A phenylalanine on one of the target's helices sits at the centre of this site, where several hydrophobic side chains of the starting 66-residue minibinder meet it. The target is a two-component system response regulator from Siphonobacter, possibly just one domain of it. All structures and binding effects described here are computed, and none is measured.

Target: MNETSILHILLADDDADDRFLVQEAFEEAGARVQWENVSTESELLHRLDTKQKLPDLLLLDWNLRPGGGPELLQYIRKHAHACFLPVIVMSTSSVPEDIKNAYRFGANSYIVKPSSYNDLVNTFKSLYEFWGQIVRLPPEQ

Starting binder: SREEAAEILELAVEISRETNIHFNPEAIVDEIARRGGVELTPEEVRQLEEALAGKDPARLREVLSN

Structure prediction before any mutation:
Amino acid sequence: MNETSILHILLADDDADDRFLVQEAFEEAGARVQWENVSTESELLHRLDTKQKLPDLLLLDWNLRPGGGPELLQYIRKHAHACFLPVIVMSTSSVPEDIKNAYRFGANSYIVKPSSYNDLVNTFKSLYEFWGQIVRLPPEQ
Amino acid sequence: SREEAAEILELAVEISRETNIHFNPEAIVDEIARRGGVELTPEEVRQLEEALAGKDPARLREVLSN
Repeated sequence: MNETSILHILLADDDADDRFLVQEAFEEAGARVQWENVSTESELLHRLDTKQKLPDLLLLDWNLRPGGGPELLQYIRKHAHACFLPVIVMSTSSVPEDIKNAYRFGANSYIVKPSSYNDLVNTFKSLYEFWGQIVRLPPEQ
Repeated sequence: SREEAAEILELAVEISRETNIHFNPEAIVDEIARRGGVELTPEEVRQLEEALAGKDPARLREVLSN
């Protein structure tokens, strides 16, 4: 077994083409990822309510719940099991108010979706490097 | 450790400068302190948050070197 562990990412995005592009970009970036997918808020909440092991992080497409993101993030932050789950919001918006709103309601990070595939690959390479270090800080003991 | 925290926070600044990834300073500082078992005073927390927001890695190192 390789010493490198696989990063477990839950992807919440209702667009199958978006999900495919995200996963392809991570793969091209050289990231080792175990993917789980949900396409609706209801599926996401159900997944977080299960007794299954939580993912290492949640990639949340902001359009999955436009205008409703605060309630979803607040639910996560009050969840007995998932309250510390890192949440990374993905959006096409670079408007500073949108970024600040995501932060106010509990997002750990915000990614402005780049328009080019190569930029997406570079973005996810950096994301993998950073969050791989963070999610491993406290070993699961 | 404070050293690991400094390295990770400096990486966050580097990434935010080179990519379209934005980090929530408050959430990232809290996450690193909680996970890494690093004790931070409220003043240190605020200084780190400001340094992240201003993308100032030298300030991050200065705060965590104390």

That phenylalanine is Phe130. Two binder helices lie against it, while a short binder strand pairs with the target strand around Tyr110. Mutations are always in the binder, and every residue numbered above 66 belongs to the target. Each variant is compared with the working design, initially the starting binder.

## Variant 1: positions 23, 35, 36

We begin with phenylalanine 23 to leucine, arginine 35 to valine and glycine 36 to methionine. Phe23 rests on the target's Phe130, Arg35 lies against Ile134 and Leu137, and Gly36 grazes Leu137. Where these mutations are made, predicted affinity is preserved, and the working design stays.

Leu23 still meets Phe130. Val35 largely withdraws, but Met36 covers Leu137 and Glu31 gains contacts, so the changes may cancel.

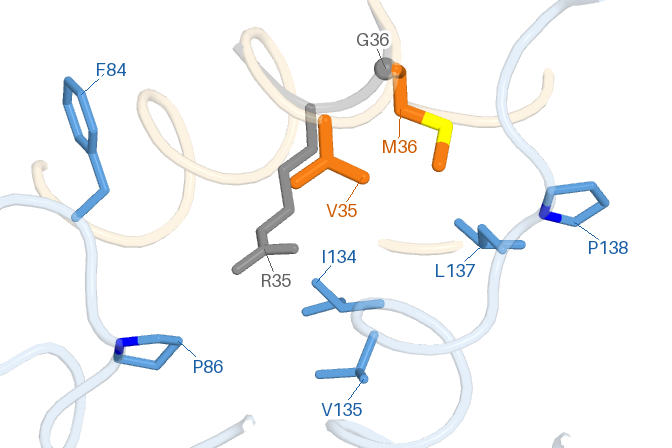
Arginine 35 to valine and glycine 36 to methionine near Ile134 and Leu137, with old side chains gray, new ones orange and target residues blue. Here and below, any dashes link polar atoms that lie close in one sampled model; the text counts only contacts that most of the models share.

## Variant 2: positions 8, 19, 24

Next come isoleucine 8 to leucine, threonine 19 to leucine and asparagine 24 to isoleucine. Ile8 touches Phe130, Ile134 and Leu137, Thr19 skims Ser126, and Asn24 hydrogen-bonds to the backbone of Ala107 and Asn108. With these mutations, computed affinity falls sharply, and they are dropped.

No reliable complex emerges. Losing Asn24's polar side chain is one possible cause.

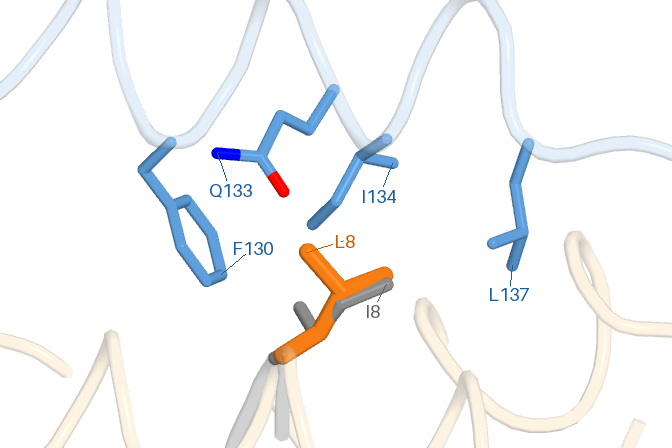
Isoleucine 8 to leucine near target Phe130, Ile134 and Leu137.

## Variant 3: position 20

Asparagine 20 to proline changes a loop residue that hydrogen-bonds to Val112 and Thr123. Following this mutation, the binder is predicted to bind more strongly, and Pro20 joins the working design.

Proline keeps the backbone bond to Val112 and nestles against Val112, Pro114 and Thr123. Its ring probably adds nonpolar contact while stiffening the approach to the strand.

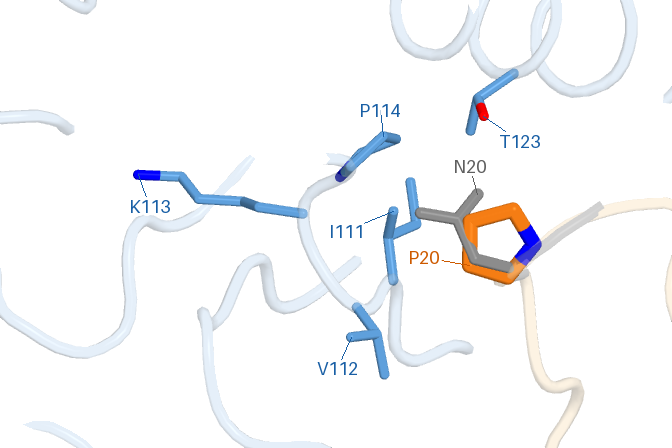
Asparagine 20 to proline beside target Val112, Pro114 and Thr123.

## Variant 4: positions 21, 24, 31

Consider isoleucine 21 to alanine, asparagine 24 to threonine and glutamate 31 to aspartate. Ile21 sits among Ile111, Thr123, Ser126 and Leu127, Asn24 bonds to the target loop, and Glu31 brushes Trp131. For binding, these mutations presumably leave the binder far inferior to the working design.

The binder cannot be placed with confidence. Alanine may leave a cavity and threonine may miss Ala107, but neither effect is isolated.

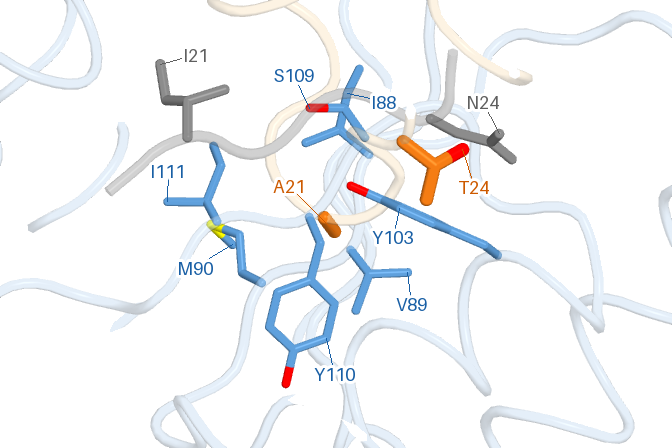
Isoleucine 21 to alanine and asparagine 24 to threonine, overlaid on the earlier pose near target Tyr103 and Ile111.

## Variant 5: position 14

Glutamate 14 to arginine reverses the charge of a first-helix residue with no stable target contact. Here modelled affinity is preserved, and the working design is unchanged.

Arg14 forms a salt bridge with Glu129, perhaps worth little because water competes for both charges.

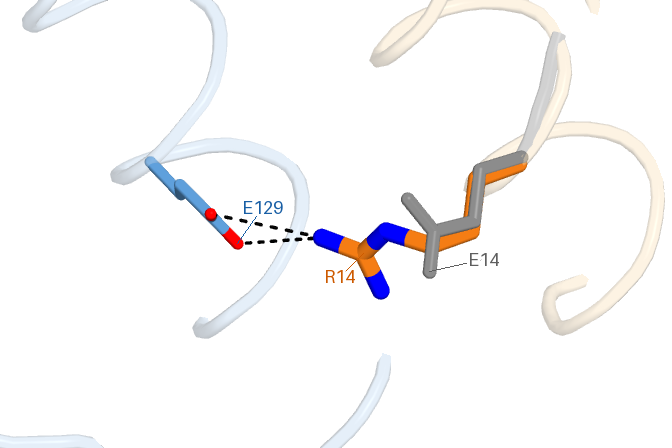
Glutamate 14 to arginine beside target Glu129.

## Variant 6: positions 8, 20, 22, 36

This variant combines isoleucine 8 to threonine, proline 20 to serine, histidine 22 to valine and glycine 36 to aspartate. Ile8 and Gly36 lie near Leu137, Pro20 against Pro114, and the strand's His22 against Ile99 and Tyr110. With these mutations, expected affinity falls, so none is kept.

Thr8 retains only Phe130, Ser20 loses Pro114 and Thr123, and Val22 shifts its packing to Tyr103. Reduced nonpolar contact is the likely cost.

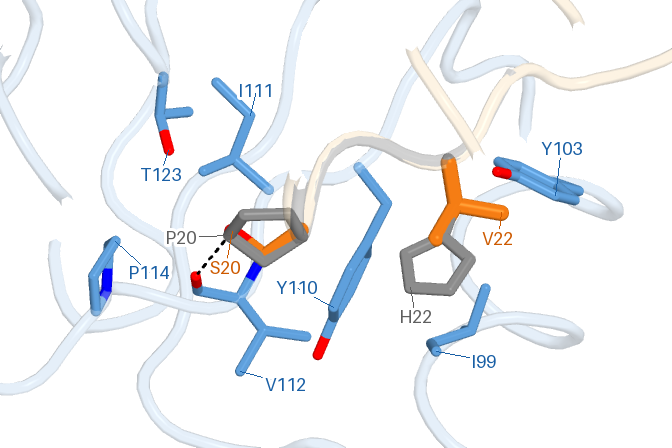
Histidine 22 to valine and proline 20 to serine near target Ile99, Tyr110 and Val112.

## Variant 7: positions 8, 10, 14

Now take isoleucine 8 to leucine, glutamate 10 to valine and glutamate 14 to arginine. Only Ile8 steadily touches the target, at Phe130, Gln133, Ile134 and Leu137. Following these mutations, predicted binding is stronger, and all three are carried forward.

Leu8 gives up Phe130, Val10 makes no lasting contact, Arg14 pairs with Glu129, and Glu31 settles on Trp131. Arg14 alone is neutral, so the gain seems to involve the other mutations or their combination.

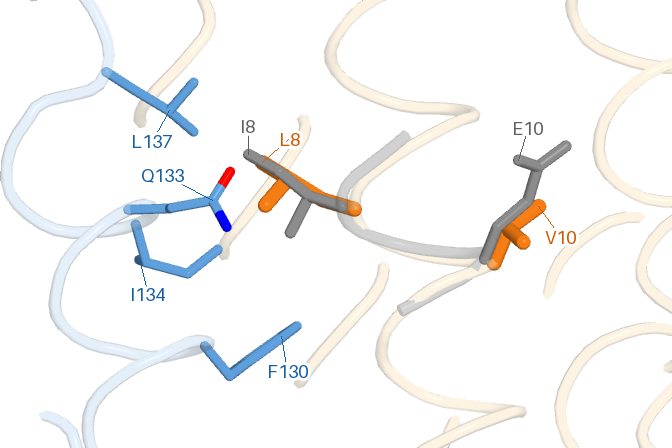
Isoleucine 8 to leucine and glutamate 10 to valine, with target Gln133, Ile134 and Leu137.

## Variant 8: position 7

Glutamate 7 to alanine trims a helix residue that has no steady partner on the target. In binding, the variant is expected to be on par with the working design, which keeps Glu7. Alanine finds no partner either, which fits the result.

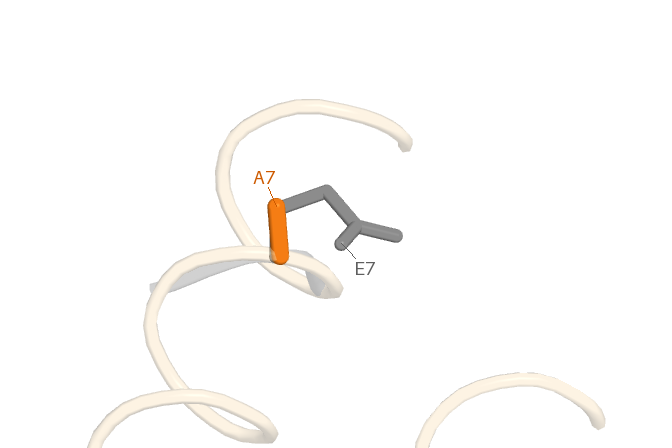
Glutamate 7 to alanine, with no target residue close enough to draw.

## Variant 9: positions 6, 20, 22

The mutations are alanine 6 to leucine, proline 20 to asparagine and histidine 22 to glutamine. Ala6 is off the interface, Pro20 touches Pro114 and Thr123, and His22 touches Ile99 and Tyr110. Where these are made, predicted affinity slips, and the variant is set aside.

Backbone pairing survives, but those side-chain contacts disappear, suggesting that pairing supplies only part of the grip.

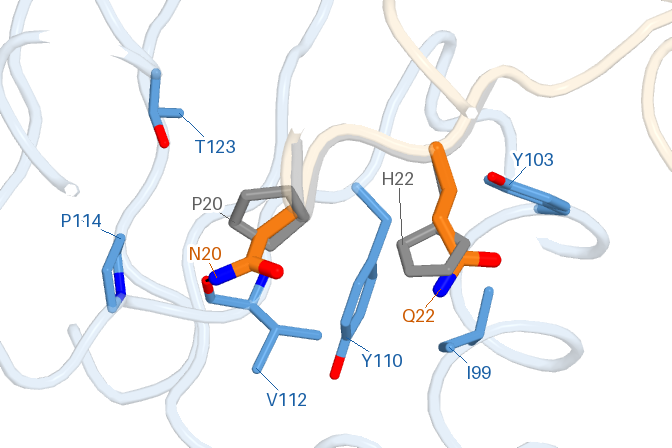
Proline 20 to asparagine and histidine 22 to glutamine near target Ile99, Tyr110 and Pro114.

## Variant 10: positions 4, 28, 32, 34

Here we have glutamate 4 to glutamine, isoleucine 28 to threonine, isoleucine 32 to valine and arginine 34 to alanine. Glu4 grazes Pro138. On the second helix, Ile28 meets Asn108, Phe130 and Trp131, Ile32 meets Ile134, and Arg34 meets Phe84. With these mutations, computed affinity rises, and all four enter the working design.

Each new residue makes only glancing contact. However, Glu31 now reaches Ile134, and Arg35 hydrogen-bonds to the backbone of Ile134 and Val135. Smaller side chains may let the helix seat better.

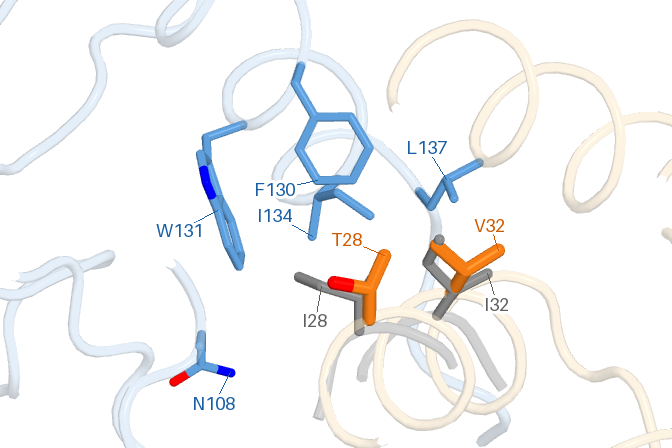
Isoleucine 28 to threonine and isoleucine 32 to valine near target Phe130, Trp131 and Ile134.

## Variant 11: position 21

Isoleucine 21 to methionine alters the residue lodged among Ile111, Thr123, Ser126 and Leu127. Following this mutation, the binder is modelled to bind about as strongly as before, and Ile21 stays.

Methionine keeps Ile111 and Leu127, which apparently suffices despite other lost contacts.

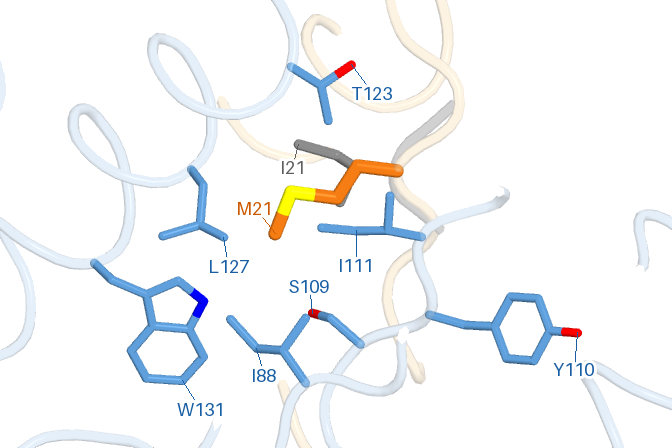
Isoleucine 21 to methionine beside target Ile111 and Leu127.

## Variant 12: positions 12, 31, 36

This set is alanine 12 to tyrosine, glutamate 31 to lysine and glycine 36 to aspartate. Ala12 touches Phe130, Glu31 lies on Trp131 and Ile134, and Gly36 skims Leu137. Predicted binding is far inferior to that of the working design.

Tyr12 reaches Phe130 and Ile134, but Lys31 only brushes Arg136, and Arg14 loses its salt bridge. Tyrosine's bulk may displace the first helix, and Arg136 may repel the lysine.

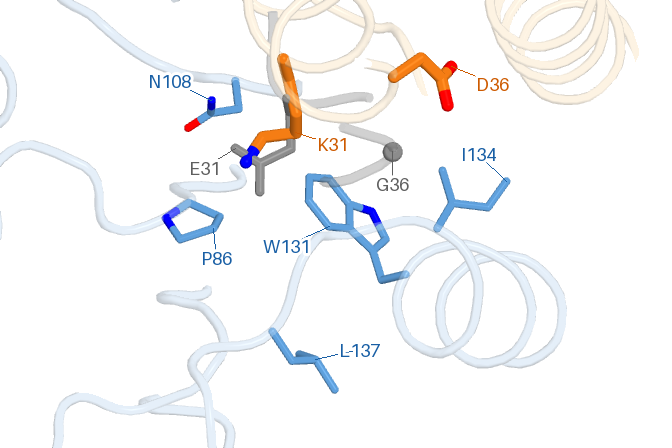
Glutamate 31 to lysine and glycine 36 to aspartate near target Trp131, Ile134 and Leu137.

## Variant 13: position 21

Isoleucine 21 to tyrosine puts an aromatic ring where isoleucine contacts Ile111 and Leu127. Where it is made, modelled affinity slips, so isoleucine remains.

Tyrosine reaches Ile88 and hydrogen-bonds to Ser109 and Trp131. Neighbouring contacts are lost, but the neutral methionine loses those too, so crowding or the cost of burying a hydroxyl is the likelier reason.

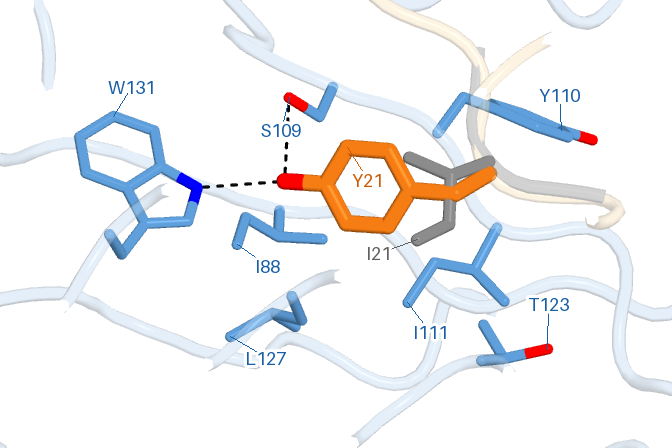
Isoleucine 21 to tyrosine among target Ile88, Ser109 and Trp131.

## Variant 14: positions 15, 24, 32, 35

Take isoleucine 15 to valine, asparagine 24 to threonine, valine 32 to leucine and arginine 35 to tyrosine. Ile15 touches Ser126, Val32 grazes Phe130 and Ile134, and Asn24 and Arg35 both bond to target backbone. With these mutations, predicted affinity falls steeply, and none is adopted.

There is no dependable pose to inspect. Lost hydrogen bonds are a reasonable guess, especially as variants 2 and 4 also replace Asn24.

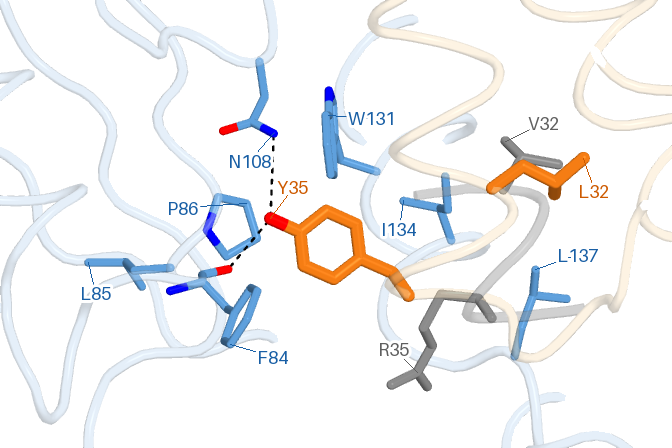
Arginine 35 to tyrosine and valine 32 to leucine near target Trp131, Ile134 and Leu137.

## Variant 15: position 22

Histidine 22 to valine, now alone, removes the ring lying on Ile99 and Tyr110. Following this mutation, the binder is expected to bind much more weakly, and His22 is retained.

Valine preserves backbone pairing with Tyr110 but leans on Tyr103, while Pro25 loses Tyr103 and Arg35 loses its bonds to Ile134 and Val135. A short, branched side chain probably cannot cover the same surface.

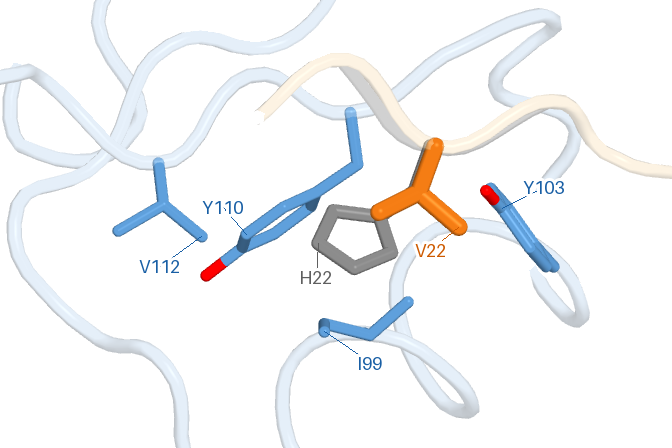
Histidine 22 to valine near target Ile99, Tyr103 and Tyr110.

## Variant 16: position 15

Isoleucine 15 to methionine lengthens the side chain resting on Ser126. In computed binding, the variant is inferior to the working design.

Met15 gains Phe130, but Ala12 loses it and Ile21 loses Ser126. The longer chain may intrude on its neighbours.

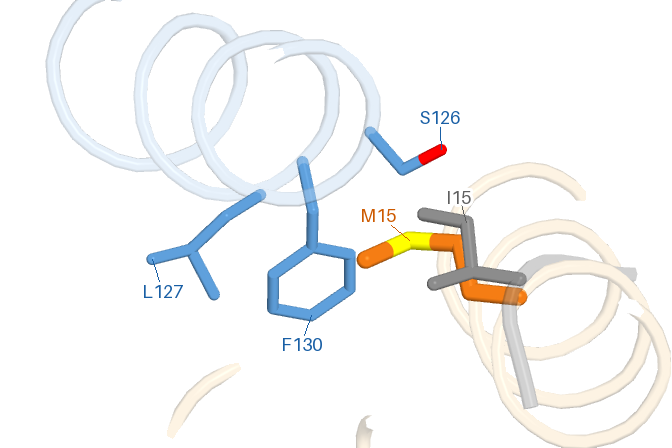
Isoleucine 15 to methionine beside target Ser126 and Phe130.

## Variant 17: positions 15, 25, 35, 36

This variant joins isoleucine 15 to histidine, proline 25 to methionine, arginine 35 to leucine and glycine 36 to phenylalanine. Ile15 touches Ser126, Pro25 touches Tyr103, and Arg35 bonds to the backbone around Leu137, which Gly36 grazes. Where these mutations are made, predicted affinity drops greatly, and they are discarded.

The binder's placement is too uncertain for contacts to explain the loss.

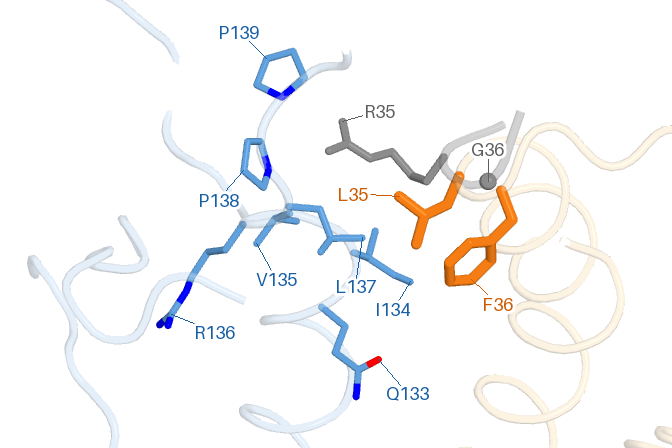
Arginine 35 to leucine and glycine 36 to phenylalanine near target Ile134, Leu137 and Pro139.

## What the target wants

The best design is variant 10, which also carries the mutations of variants 3 and 7 and is predicted to bind far better than the start.

Its sequence: SREQAAELLVLAVRISRETPIHFNPEATVDEVAARGGVELTPEEVRQLEEALAGKDPARLREVLSN

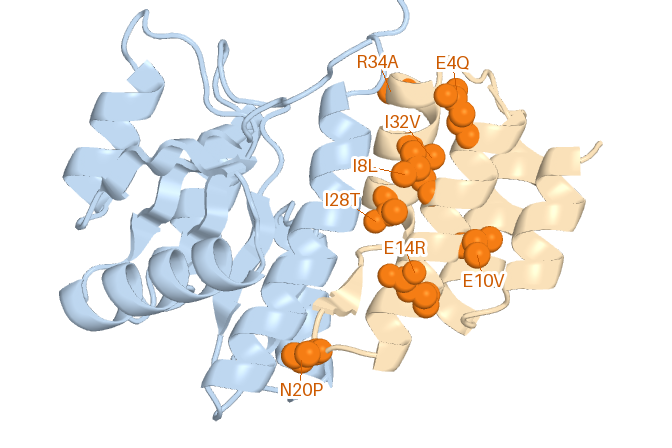
The final complex, with the target pale blue, the binder pale orange and side chains that differ from the start as orange spheres.

The predictions favor a binder that pairs with the target backbone at Tyr110 and Val112 and adds well-fitted side chains. That means proline at 20, isoleucine or methionine at 21, and histidine at 22 against Ile99 and Tyr110. Asparagine at 24 also appears important, although it is never changed alone.

Around the target's Phe130, they favor modest hydrophobic residues such as Leu8, Leu11, Ala12 and Ile15, with phenylalanine or perhaps leucine at 23. On the second helix, smaller residues at 28, 32 and 34 do well as a group, alongside Glu31 on Trp131 and Ile134 and Arg35 bonded to target backbone.

They disfavor tyrosine at 21, valine at 22 and methionine at 15, and, less certainly, bulk at 12, lysine at 31 and aspartate at 36. Each of the first three gains a contact yet lowers predicted affinity, so a new contact must be weighed against the fit of the whole interface.